# Side-chain changes in a minibinder for a Nocardioides thioredoxin

The target is a thiol-disulfide isomerase/thioredoxin from Nocardioides.

Target sequence: MPEISGTLLDGREFISSALAGQVVVYNVWGSWCAPCRTEAPVLRRVHRETQAWGAAFVGINVRDNDEAARAFERRFRIGYPSIDTATAPDALRAFGAALPPSAVPSTLVVDRSGRLAARVIGPVGYGTLSALVGDALGGRAGTTR

Starting binder sequence: MLEVNFTVNENAKGYKEFYKELMKIIKKYEKKFKKGKSNDLIYEFAEELHDLADKYEKEDPDLKPSVAVVYRMDN

Backbone model:
């Protein structure tokens, strides 16, 4: 996966190299998106269950405004940051080969070595996301074959 | 590996027709995927599935359809 950088919804700067060695779950979402609301509790639950084991979650907020996006985060008690693509439009270009901007919601699971392990196009279920993240947390790139 | 995950209220009036239409889309793309997978084809598949879910969300809101494509990479 290429390096990803941008401004978070809270104004902090993000760079994906800060998460090196972790499993990273990226979630493309918008407050306007009904299926995004359906999956939000699943994302929150899996994040809470896996963060102590080395999984980081990062949202990618698209085609939205700050007030609506932050209201969504408060409503669903989202405990992880999101990149604001309105102020960092190049963030999605790093995913361009793996994820077009129109695929909302989508979830990418990136393993500890920075390789794409899986993607989900559409709302993700708990069993599916938990298994994808768990498999990535237990895998070792190139050493367990 | 591509999988389709879906959830519905099986007690809704539109369940049988939704399932029939879902299986038609899956079979159509199974044939296409035998000829090769591309990102464009995967996103076409996902779009058709999401359009089906949207159609039934409007026509039979009690169905509460949700469909997703899961693609696991071989690393």
């Amino acid at each position: 996966m290429p390096e990803i950088s941008g401004t978070l919804l809270d104004g902090r700067e993000f760079i994906s190299s800060a998460l090196a060695g972790q499993v990273v779950v990226y979630n493309v979402w918008g407050s306007w998106c009904a299926p995004c609301r359906t999956e939000a509790p699943v994302l929150r639950r899996v994040h809470r269950e896996t963060q102590a084991w080395g999984a980081a979650f990062v949202g990618i907020n698209v085609r939205d405004n700050d007030e609506a996006a932050r209201a969504f985060e408060r409503r669903f008690r989202i405990g992880y940051p999101s990149i604001d693509t309105a102020t960092a439009p190049d963030a999605l270009r790093a995913f361009g080969a793996a994820l077009p901007p129109s695929a909302v919601p989508s979830t990418l699971v990136v393993d500890r070595s920075g390789r794409l392990a899986a993607r989900v196009i559409g709302p993700v279920g708990y069993g599916t996301l938990s298994a994808l993240v768990g498999d990535a947390l237990g895998g070792r790139a190139g050493t367990t074959r | 590996m591509l999988e389709v995950n879906f959830t519905v209220n099986e007690n809704a009036k539109g369940y049988k027709e939704f399932y029939k239409e879902l299986m038609k889309i899956i079979k159509k793309y199974e044939k296409k995927f035998k000829k090769g997978k591309s990102n464009d084809l995967i996103y076409e598949f996902a779009e058709e599935l999401h359009d089906l879910a949207d159609k039934y969300e409007k026509e039979d809101p009690d169905l509460k359809p949700s469909v997703a494509v899961v693609y696991r990479m071989d690393n």

The structures and binding outcomes described here are all computed predictions, with no experimental measurements behind them.

## N39K

Binder residue N39, in the second helix, hydrogen-bonds to the target's R119 and to the backbone of its A97. The binder bearing N39K is predicted to underperform the starting design, which remains the template, the best design so far and the basis for the next variant. Lysine gives up those bonds and only grazes target G96. It also brings a positive charge near R119, a plausible source of the penalty.

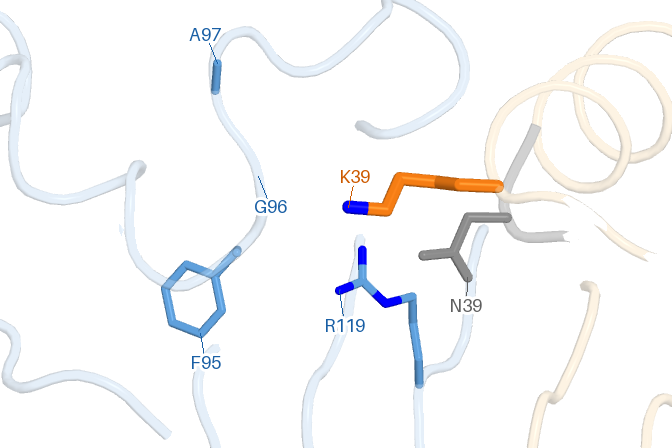
N39K near target F95, G96, A97 and R119, with the old side chain in gray, the new one in orange and target residues in blue. Only one of the repeated predictions is pictured each time, with dashes for its possible hydrogen bonds; a bond that most other predictions lack is treated as absent in the text.

## S66A+A68G+N75Q

In the binder's second strand, S66 brushes target P123 and A68 rests against G122. The terminal N75 hydrogen-bonds to the backbone of target L116. Relative to the template, S66A+A68G+N75Q is predicted to make a much poorer binder, and the changes are dropped.

A66 still brushes P123, G68 only skims I121 and P123, and Q75 finds no stable partner. Binder H50 gains contact with target G122, while binder V70 loses T128. Glycine may loosen the strand and glutamine may be too long for the terminal bond, but their effects cannot be separated.

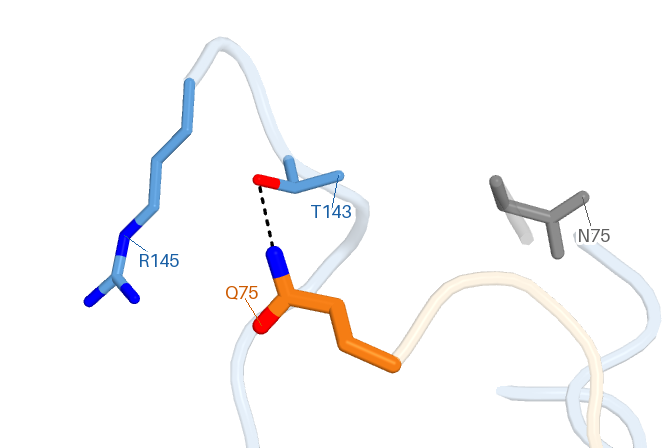
N75Q with target T143 and R145, the old binder superimposed on the new pose.

## Y71F

Binder Y71, in the second strand, pairs with the backbone of target R119 and also packs against that residue. With Y71F, predicted binding goes down, so tyrosine stays. The backbone pairing survives, but the packing on R119 disappears, as does that of binder H50 on target I121. Removing the hydroxyl leaves a wholly nonpolar ring, probably a less suitable neighbor for a charged arginine.

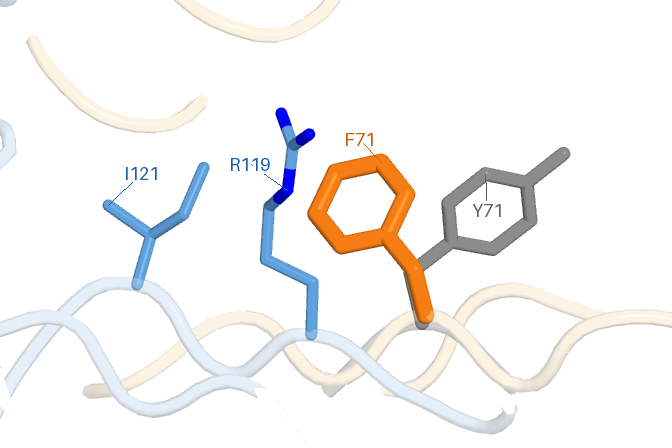
Y71F beside target R119 and I121.

## R72Y

The next strand residue of the binder, R72, lies against L132 in a target helix. With R72Y, the modelled binder is likely on par with the template, which is retained. Tyrosine also packs on L132, although binder V70 loses contact with target T128. An aromatic ring and the hydrocarbon portion of arginine appear to cover this leucine about equally well.

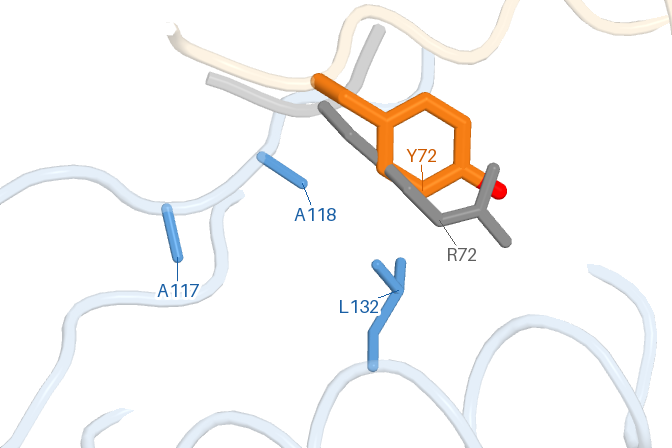
R72Y with target A117, A118 and L132.

## N39Y

This variant places an aromatic residue at binder position 39, where asparagine bonds to target R119 and the A97 backbone. For the binder carrying N39Y, the predicted association is on par with the template, and N39 is kept. Tyrosine trades the hydrogen bonds for packing against R119. Those bonds are therefore replaceable, perhaps because a ring lying against arginine offers compensation that lysine does not.

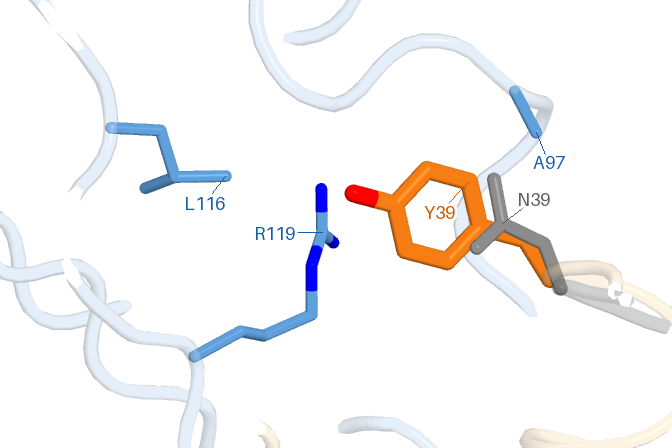
N39Y among target A97, L116 and R119.

## N39D+A68L+Y71N

In the template, binder N39 bonds to target A97 and R119, A68 sits on G122, and Y71 pairs with and packs on R119. The binder bearing N39D+A68L+Y71N is predicted to underperform the template and is set aside.

D39 forms a salt bridge with R119 but loses the bond to A97. N71 keeps the backbone pairing and replaces packing with a hydrogen bond to R119, while L68 still contacts G122. The leucine may be too bulky, though no change is tested alone here. A new salt bridge does not guarantee a predicted gain for the whole variant.

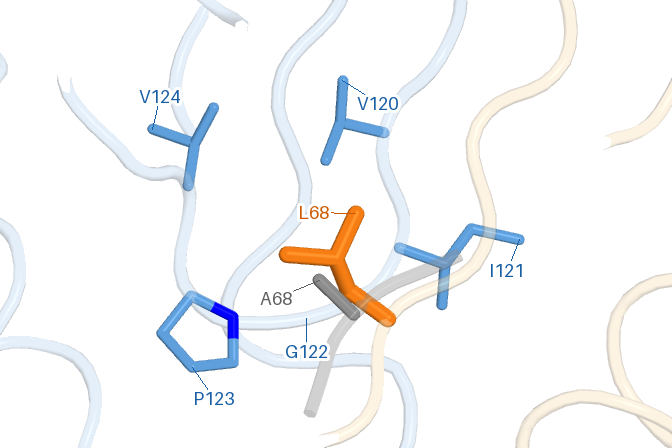
A68L against the target segment V120, I121, G122, P123 and V124.

## A68M

Binder A68 presents just a methyl group to target G122. Relative to the template, A68M makes a poorer binder in the prediction, so alanine stays. Methionine reaches target V120, V124 and T128 as well as G122, and the contacts alone do not explain the decline. One possibility is that the strand lies so close to the target here that a long side chain fits only with strain.

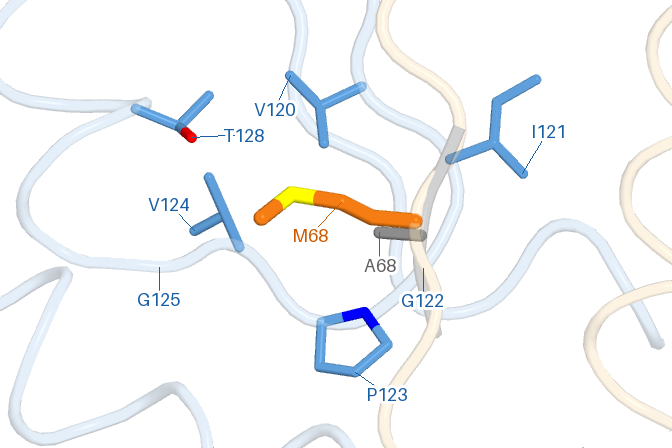
A68M with target V120 through G125 and T128.

## Y71D

Binder Y71 meets target R119 through backbone pairing and side-chain packing. With Y71D, predicted binding goes up, and this variant becomes the template.

Aspartate preserves the pairing and packing and adds a salt bridge to R119. Elsewhere, binder M73 gains contact with R119, and binder Y43 loses target A103. Charge complementarity is the likely reason for the gain: the paired backbones hold a carboxylate beside the positive guanidinium group. This also fits the poorer prediction for nonpolar phenylalanine at the same position.

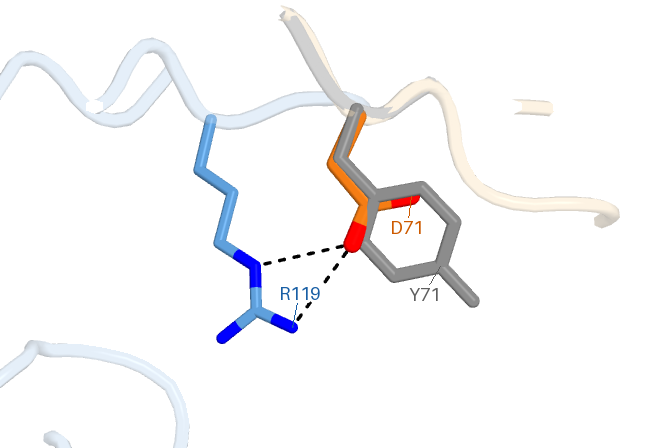
Y71D next to target R119.

## E3W+Y43F+M73I

Binder E3, in the first strand, has no lasting contact with the target. In the current template, Y43 of the second helix packs on target P100 and I121 and hydrogen-bonds to R119 and the A97 backbone. Binder M73, in the second strand, pairs with the A117 backbone and packs on L116, A117 and R119. E3W+Y43F+M73I gives what is likely a better binder by prediction, and all three changes join D71 in the new template.

F43 loses the hydrogen bonds but nestles against A98, L99, P100 and I121, a nonpolar patch that plausibly suits a ring without a hydroxyl. I73 keeps the backbone pairing and packs only on L116; its branched side chain may stabilize the strand. W3 remains without a steady target partner. No single change can be credited with the gain.

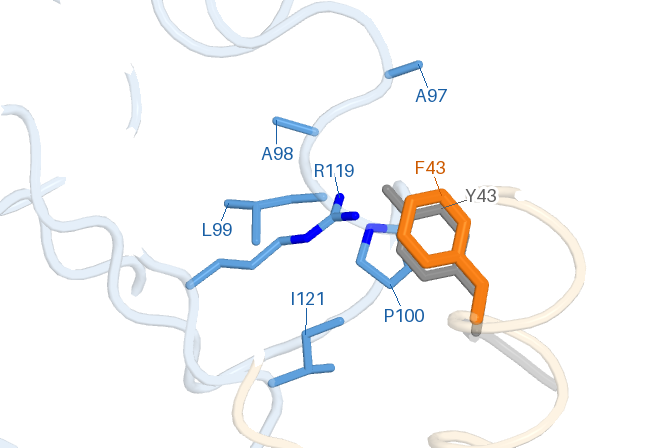
Y43F with target A97, A98, L99, P100, R119 and I121.

## N39Q+D71Q+I73V

Binder N39 bonds to target A97 and R119, D71 forms the salt bridge with R119, and I73 packs on L116 while pairing with A117. For the binder carrying N39Q+D71Q+I73V, the predicted association is strongly disfavored relative to the template, which stands.

Q39 retains the A97 bond but now only packs on R119. Q71 keeps the pairing and packing, with a neutral hydrogen bond in place of the salt bridge. V73 remains paired and packs on L116 and A117, while binder N75 loses its hold on target R115 and L116. Loss of the charge at 71 is a reasonable suspect given the Y71D result, although the other changes may contribute.

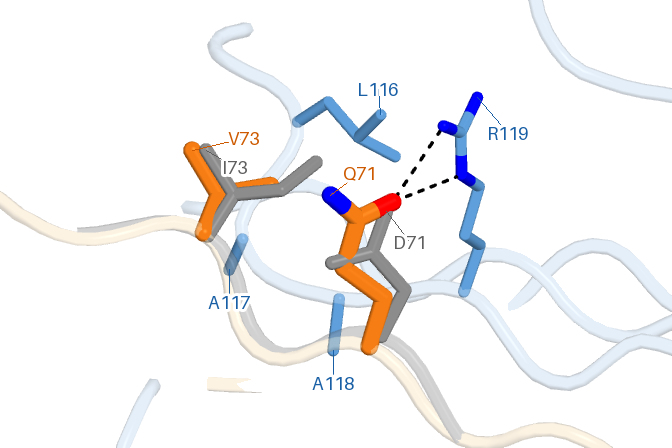
D71Q and I73V along target L116, A117, A118 and R119.

## A68M with W3, F43, D71 and I73

In this template, binder A68 touches target P123 as well as G122. The binder bearing A68M is predicted to underperform the template by a wide margin, and alanine is again kept. Methionine spreads over target V120, G122, P123 and V124. The same direction in two backgrounds supports the inference that this site has little room, however extensive the new contacts look.

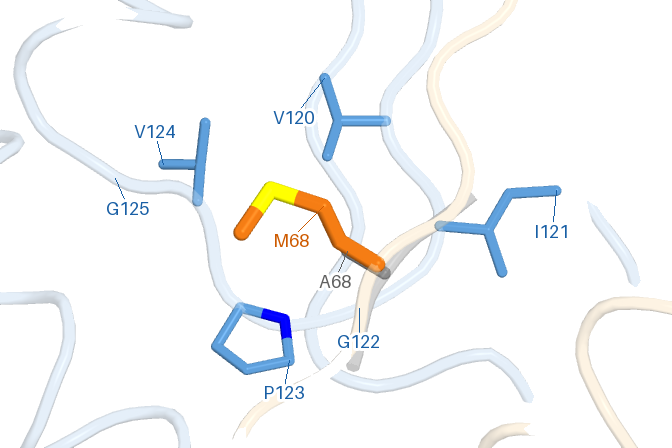
A68M beside target V120, I121, G122, P123, V124 and G125.

## F43S+A46V+I73F

Binder F43 covers target A98, L99, P100 and I121, its helical neighbor A46 touches I121, and I73 packs on L116 and pairs with A117. Relative to the template, F43S+A46V+I73F is expected to make a poorer binder, and it is not carried forward.

S43 reaches only P100. V46 still touches I121, but binder H50 loses its packing and hydrogen bond there. F73 stays paired and extends across L116 through R119, and binder N75 gains a hydrogen bond to target D111. Weaker coverage around I121 may outweigh these additions, though the individual effects are unresolved.

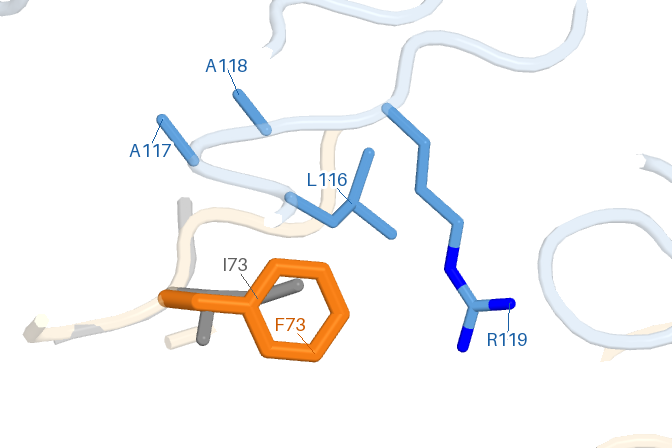
I73F over target L116, A117, A118 and R119.

## E10K

Binder E10 lies in a loop and has no persistent target contact. With E10K, predicted binding stays put, and so does the template. Lysine finds no partner either, suggesting that a charge reversal away from the interface matters little.

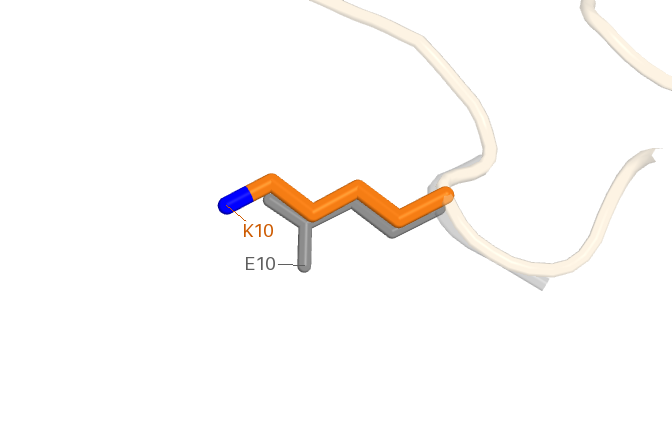
E10K, with no target residue close enough to be drawn.

## N5E

Binder N5, in the first strand, hydrogen-bonds to target T128. With N5E, the modelled binder is likely on par with the template, and asparagine is retained. Glutamate also bonds to T128. The threonine hydroxyl can donate to either an amide or a carboxylate, which may explain the tolerance.

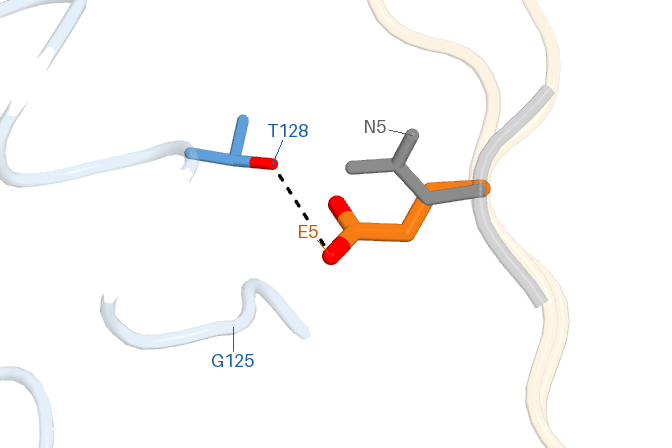
N5E near target G125 and T128.

## F45M

Binder F45 belongs to the second helix but does not steadily engage the target. For the binder carrying F45M, the computed association matches that of the template, which is unchanged. Methionine likewise stays off the interface, and one hydrophobic residue presumably substitutes for the other within the binder.

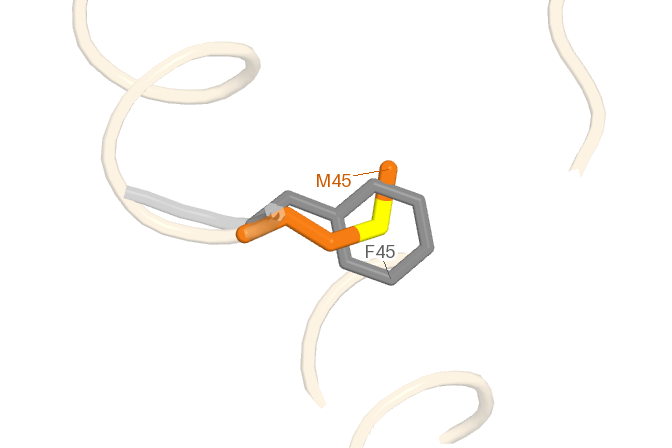
F45M, with no target residue near enough to appear.

## V70I

Binder V70, in the second strand, packs against target V120 and T128. The binder bearing V70I is predicted to perform like the template, so valine stays. Isoleucine keeps V120 but loses T128, while binder F43 gains contact with target A97. Either branched hydrophobic residue seems adequate, with no evident benefit from the extra carbon.

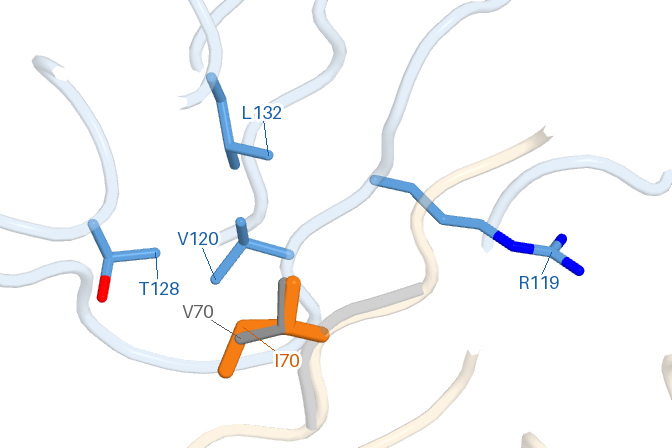
V70I with target R119, V120, T128 and L132.

## R72K

In this template, binder R72 packs on target L132 and forms a salt bridge with D135. Relative to the template, R72K makes an equivalent binder in the prediction and is not adopted. Lysine preserves these interactions and also packs on D135, probably because it too offers a hydrocarbon stem with a positive tip. The earlier result with tyrosine suggests that covering L132 may matter more than the charge.

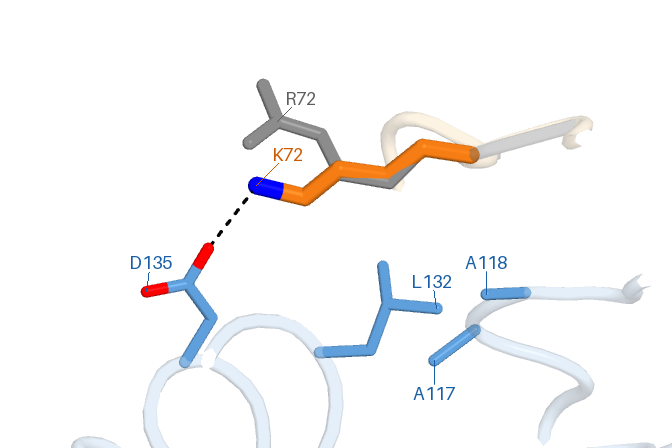
R72K with target A117, A118, L132 and D135.

## The resulting design

The best design overall carries E3W+Y43F+Y71D+M73I. It is predicted to bind far better than the starting design, and its interface is modelled with confidence.

Final binder sequence: MLWVNFTVNENAKGYKEFYKELMKIIKKYEKKFKKGKSNDLIFEFAEELHDLADKYEKEDPDLKPSVAVVDRIDN

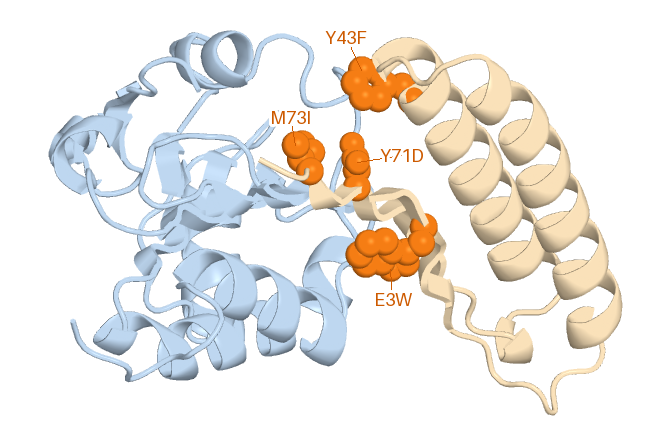
The final complex, with the target in pale blue, the binder in pale orange and side chains that differ from the start as orange spheres.

## What the target asks of a binder

The predictions favor a binder strand that pairs with the target's backbone, with binder V69 meeting I121, D71 meeting R119 and I73 meeting A117. Aspartate at 71, opposite R119, is the only change that improves predicted binding on its own. Position 68 favors alanine against target G122 and P123. Position 70 accepts valine or isoleucine against V120, and position 72 needs a side chain able to cover L132, with a positive tip optionally reaching D135.

From the binder's helix, the predictions favor phenylalanine at 43 over target A98, L99, P100 and I121, although its benefit is seen only together with W3 and I73. Binder A46 and H50 complete the coverage of I121, and position 39 accepts asparagine or tyrosine beside R119. At the margins, asparagine or glutamate at binder position 5 bonds to target T128, and binder N75 holds the L116 backbone.

The predictions argue against lysine at binder position 39, bulky residues at 68 and loss of the carboxylate at 71. Glycine at 68, serine at 43 and glutamine at 75 also warrant caution, though each appears only in combination. Additional contacts are no assurance of better predicted binding; the fit of size and charge to each site appears to matter more.